Reshaping a minibinder against FbpA

A leucine near the target's N-terminus offers a hydrophobic knob at one end of a mostly helical site. The target is Fur-regulated basic protein FbpA from Bacillaceae, possibly a single domain of it, and the binder has 79 residues. All structures and outcomes here come from computation, not from measurement.

Target sequence: MNLQATKLSLAVEQRKDYLKNELLRYGYFKTPDNRQLYELTLSELEQIHINVKAQFGKEMSKDESA

Starting binder: SPSLPEIISEAGIKYREIYLKVEAGGISVDEAEKMLDDVYKDLIKKLKEEDDDEEDVKIITSLYDDLRKNLKKKFKKLQ

Predicted complex (target, then binder):
């Protein structure tokens, strides 16, 4: 039984859940190759989140400041 | 002291911030690659301090190692 692996695994799943919730908020529901977000590794979710946040940030910086 | 979720989250946030700075032209690719390497080394250190299971640490660091390499590839495309 590997309880210490379980703690780290839970931390990974917590990060994945945060990233998936963020992607849903931005309207990102599935990958272009038709995978659900729950099928993705942490690395894939981090990469997608970076791409989506970068795109959202560009759109916000184009908006008028006042 | 940061928890395991906070340690992992911090690494992801820092990778994102570094990528955005390169994309915006705010730092050089060389600076960004050094910063990514430092974030990765810091992640490993913090995980080992919180979880002494080398196999678990390797699993997590492998994921962020892959992301680091992917970001470096993206930097080459920005040049």
């Amino acid at each position: 039984m590997n309880l210490q692996a379980t703690k780290l695994s839970l931390a990974v799943e917590q990060r994945k859940d945060y990233l998936k919730n963020e992607l849903l908020r931005y309207g990102y529901f599935k990958t272009p190759d038709n995978r659900q977000l729950y099928e993705l590794t942490l690395s894939e979710l981090e990469q997608i989140h970076i791409n989506v946040k970068a795109q959202f940030g560009k759109e916000m910086s184009k908006d008028e400041s006042a | 002291s940061p928890s395991l979720p906070e340690i992992i989250s911090e690494a992801g946030i820092k990778y994102r911030e570094i990528y955005l700075k390169v994309e915006a032209g705010g730092i050089s690719v060389d600076e960004a690659e050094k910063m990514l390497d430092d974030v990765y080394k810091d992640l490993i250190k913090k995980l080992k301090e919180e979880d002494d299971d080398e196999e678990d640490v390797k699993i997590i660091t492998s994921l962020y190692d892959d992301l680091r390499k992917n970001l470096k590839k993206k930097f080459k495309k920005l040049q």

Each mutant is made from, and compared with, the best binder so far, called the template.

Q: What do Y64V and N70T do in the binder's third helix?

A: Predicted affinity decreases. Binder Y64 rests on target L42 and hydrogen-bonds to E46, while N70 only grazes target Q47. The mutant cannot be placed reliably. Losing the tyrosine is the likelier cause, though neither mutation is tested alone.

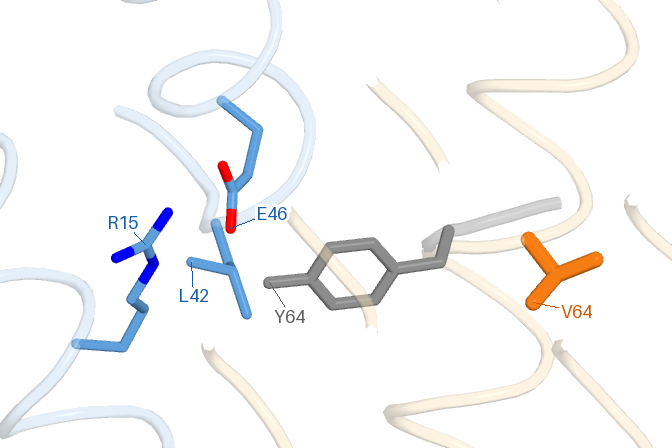
Y64V near target R15, L42 and E46, with the old side chain gray, the new one orange and target residues blue. Only one of the repeated predictions is pictured each time, with dashes for its possible hydrogen bonds; some don't hold up in repeat predictions, and the text doesn't count them.

Q: How does G12Y, in the first helix, fare?

A: It decreases predicted affinity. The glycine lies just within reach of target R15 and E46, and no dependable arrangement emerges with tyrosine. There may be no room for a ring.

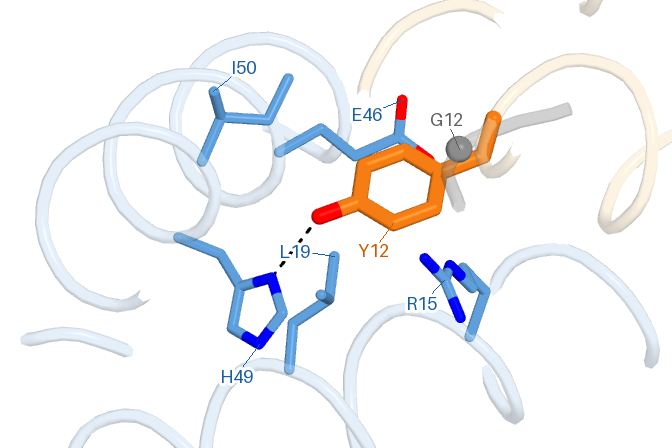
G12Y beside target R15, E46, H49 and I50.

Q: What follows from Y64N with L67S?

A: A decrease in predicted affinity. Binder Y64 and L67 together cover target L42, E46 and Q47. Short polar replacements probably leave that surface bare, although the mutant's placement is uncertain.

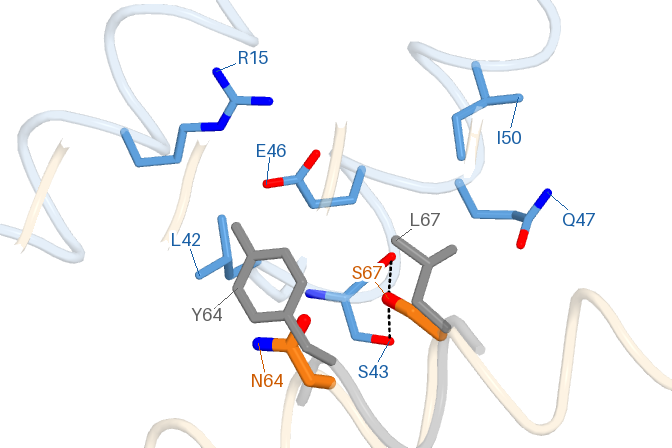
Y64N and L67S opposite target L42, S43, E46 and Q47.

Q: What about L4V, early in the first helix?

A: Predicted affinity decreases. Binder L4 leans on target K7 and L8. Valine may be too short to reach them, but there is no trustworthy model to confirm this.

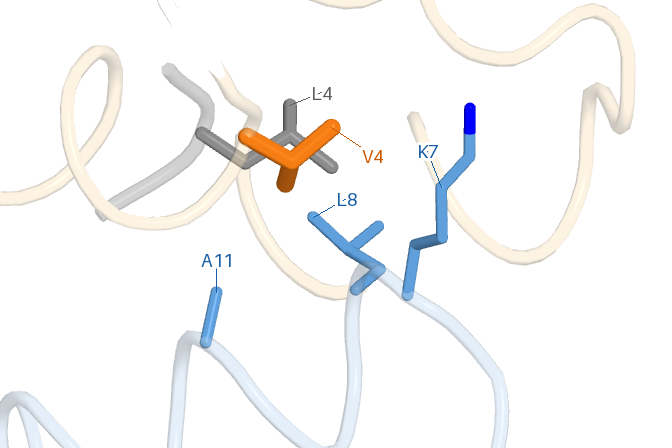
L4V near target K7, L8 and A11.

Q: What does I60V do in the third helix?

A: Predicted affinity increases greatly, and this mutant becomes the template. Isoleucine touches target L8 and V12, whereas valine keeps only L8. The smaller side chain may let the helices settle together more comfortably, but the contacts alone do not explain so large a gain.

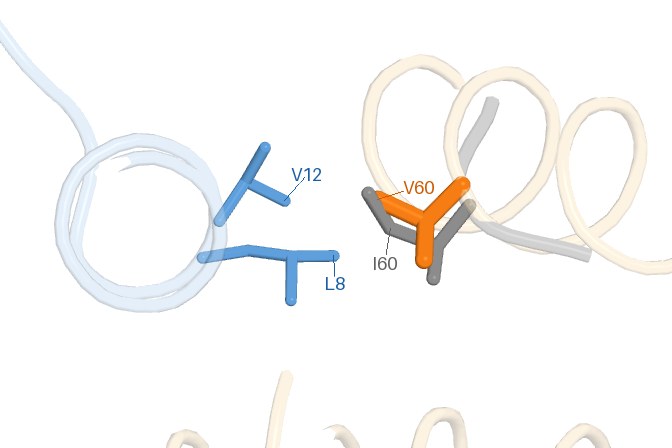
I60V facing target L8 and V12.

Q: How do L4F and K74R compare?

A: Together they decrease predicted affinity. Phenylalanine retains leucine's contacts with target K7 and L8, and arginine turns a faint touch on target N51 into a hydrogen bond. However, binder L63 moves from target S43 to L42, and binder Y64 loses its packing against E46. These losses may outweigh the new bond.

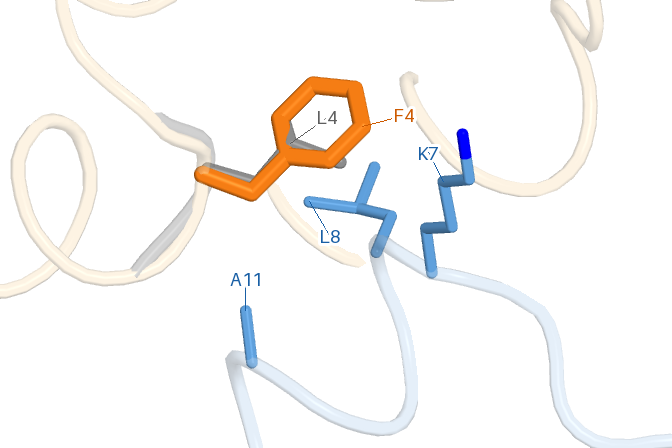
L4F beside target K7, L8 and A11.

Q: What does L67S do alone?

A: Predicted affinity decreases sharply. Serine hydrogen-bonds to target S43 but gives up leucine's packing against E46 and Q47, and binder L20 leaves target A54. Even polar residues have carbon stems, and covering them appears to matter more here than the added bond.

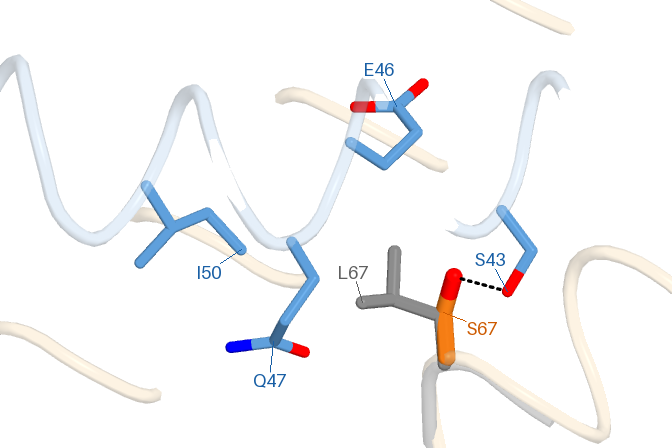
L67S among target S43, E46, Q47 and I50.

Q: What is the effect of L4M?

A: Predicted affinity decreases. The flexible methionine keeps target L8 but trades K7 for A11, while binder I8 slips from target A11 and V12 toward L8. Disturbing that neighbor may be the cost.

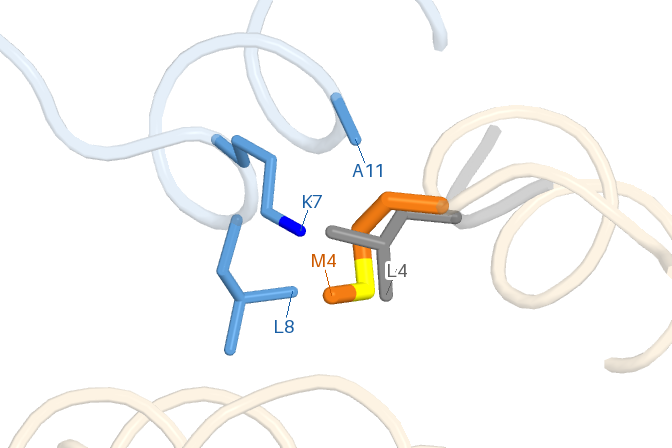
L4M with target K7, L8 and A11.

Q: What happens with Y19F in the first helix and D53G in a loop?

A: The pair decreases predicted affinity. The ring, now lacking its hydroxyl, keeps target I50 and adds Q47, while glycine drops a marginal contact with target T6. The binder shifts: its Y15 reaches target Q47 and I50, but its L20 leaves A54 and its E23 loses a salt bridge to K58. Either mutation could drive the shift.

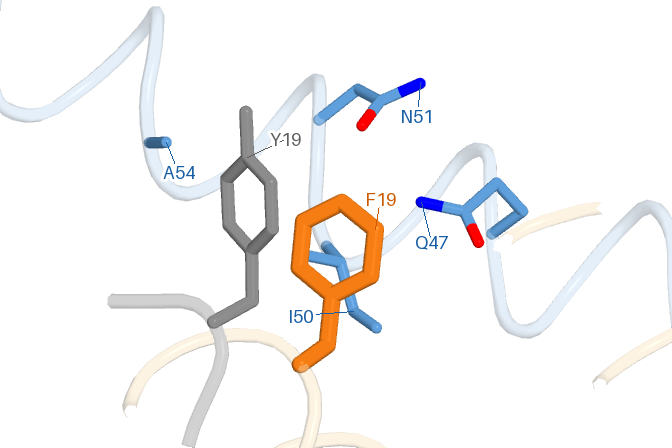
Y19F near target Q47, I50, N51 and A54.

Q: And G12E with the loop mutation D51L?

A: A large decrease in predicted affinity follows, with no reliable model of the complex. In the template, G12 lies close to target R15 and E46, and D51 rests against target L8. Glutamate could crowd the site, as suspected for tyrosine, or repel E46, but the loop change may also contribute.

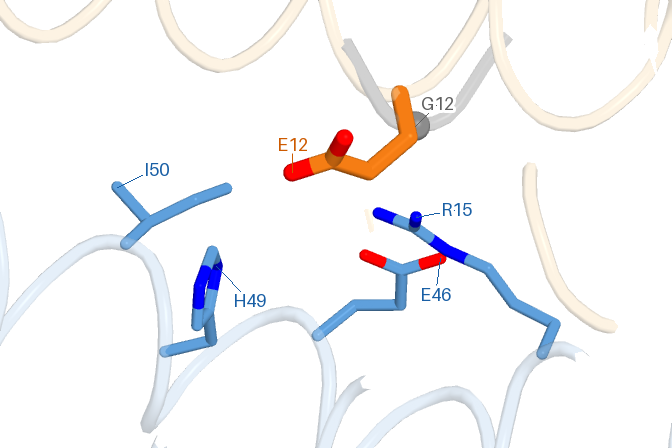
G12E beside target R15, E46, H49 and I50.

Q: What comes of E23W with L63Y?

A: Predicted affinity is essentially unchanged, so the template stays. Tryptophan lies against target A54 and K58 but forfeits the K58 salt bridge. Tyrosine keeps leucine's contacts with target S43 and adds T41 and L42. The extra packing may simply offset the lost charge pair.

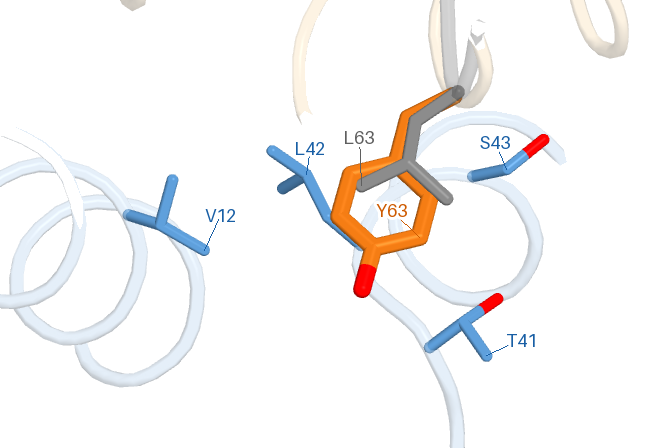
L63Y near target T41, L42 and S43.

Q: How do S9T and R16F, both in the first helix, fare?

A: Predicted affinity increases, and both enter the template. Binder R16 touches target I50 and K53 but holds its positive charge near R15 and K53. Phenylalanine keeps that packing, adds target A54 and removes the like charge, while threonine loosens contact with target R15. Relief of repulsion is plausible, though the mutations are not separated.

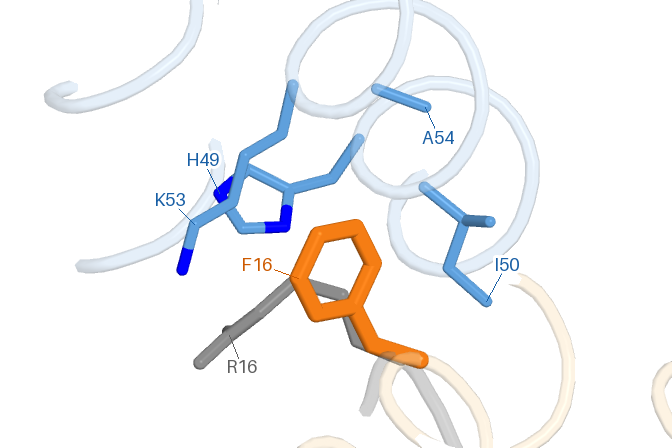
R16F facing target H49, I50, K53 and A54.

Q: What do I8V and D51F do?

A: They decrease predicted affinity steeply, leaving the binder's position unresolved. Binder I8 nestles among target A11, V12 and R15, and binder D51 hydrogen-bonds to the backbone of target L8. Valine has less reach and phenylalanine's side chain cannot make that bond, so either may be responsible.

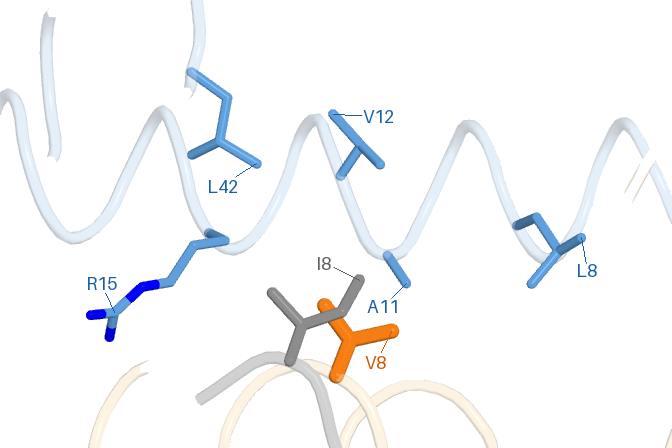
I8V among target L8, A11, V12 and R15.

Q: How does L4R compare?

A: Predicted affinity holds about level, and leucine is kept. Arginine still lies along target K7 and L8, despite sharing K7's charge. Binder D56 loses target T6 and L8, while binder D52 gains L8 and V60 regains V12. These exchanges may balance, though contacts do not clearly explain why arginine outdoes phenylalanine here.

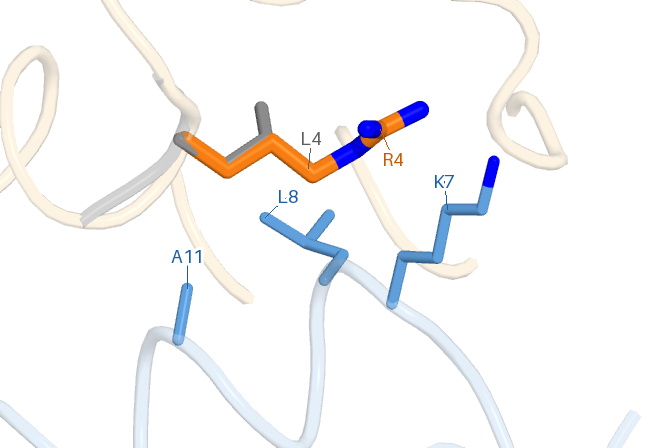
L4R beside target K7, L8 and A11.

Q: What about L71F in the third helix?

A: Predicted affinity decreases markedly. Leucine touches target I50, and phenylalanine touches both I50 and Q47. The contacts do not account for the loss, although the rigid ring may fit poorly.

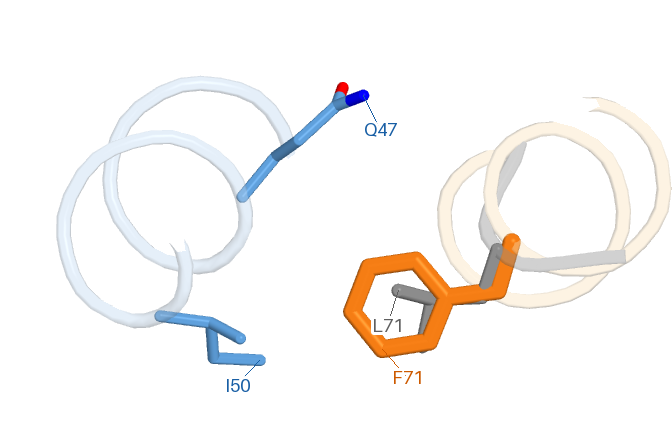
L71F opposite target Q47 and I50.

Q: What does L63E do?

A: It increases predicted affinity and joins the template. Glutamate preserves the packing against target L42 and S43 and the bond from its own backbone to S43. It adds a hydrogen bond to the backbone of S43, and binder L67 gains target I50. Target L42 and S43 begin a helix, where free backbone NH groups probably welcome a carboxylate.

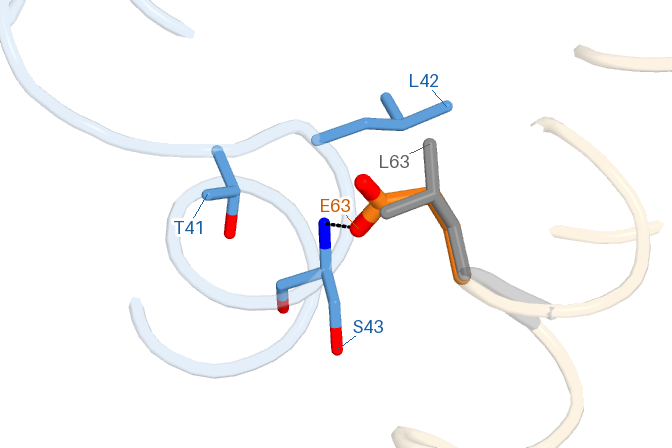
L63E beside target T41, L42 and S43.

Q: What results from T9E with E63Q?

A: Predicted affinity hardly moves, and the template stands. Either residue at binder position 9 only brushes target R15. Glutamine hydrogen-bonds to the backbone of target L42 and S43, suggesting that position 63 benefits from hydrogen bonding more than from charge, though T9E could mask a difference.

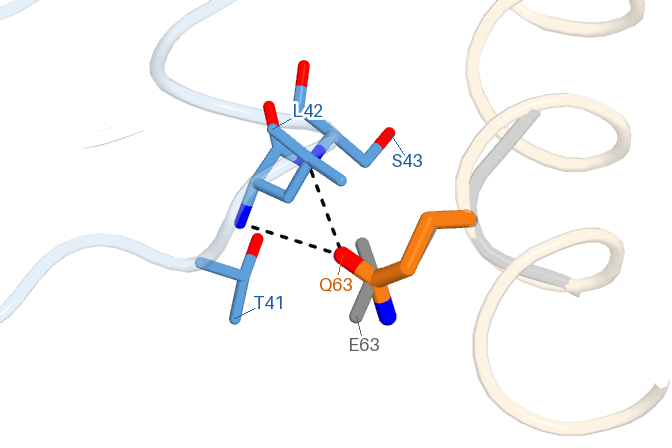
E63Q with target T41, L42 and S43.

The best design carries S9T, R16F, I60V and L63E, and its predicted affinity is far above that of the start.

Final binder: SPSLPEIITEAGIKYFEIYLKVEAGGISVDEAEKMLDDVYKDLIKKLKEEDDDEEDVKIVTSEYDDLRKNLKKKFKKLQ

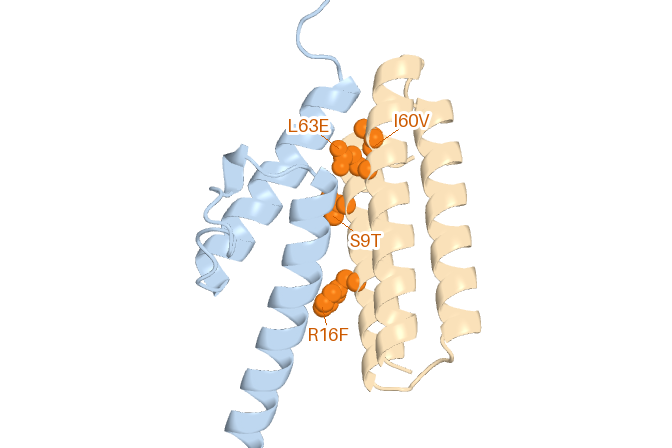
The final complex, with the target pale blue, the binder pale orange and the side chains changed from the start as orange spheres.

Around target L8, A11 and V12, the predictions favor aliphatic side chains of well-matched size: binder L4, I8 and especially V60. Arginine is tolerated at position 4, while valine and methionine do worse. Along the target helix from E46 to A54, they favor leucines at binder 67 and 71 and, on the evidence of a paired mutation, phenylalanine over arginine at 16.

Among polar contacts, the predictions favor a hydrogen-bond acceptor at binder 63, facing the backbone of target S43. The best design also keeps binder Y64 bonded to target E46, D51 to the backbone of L8, and E23 paired with K58, although none is tested alone. The changes to avoid are bulk at binder G12, serine at 67 and phenylalanine at 71, even where they offer a new contact.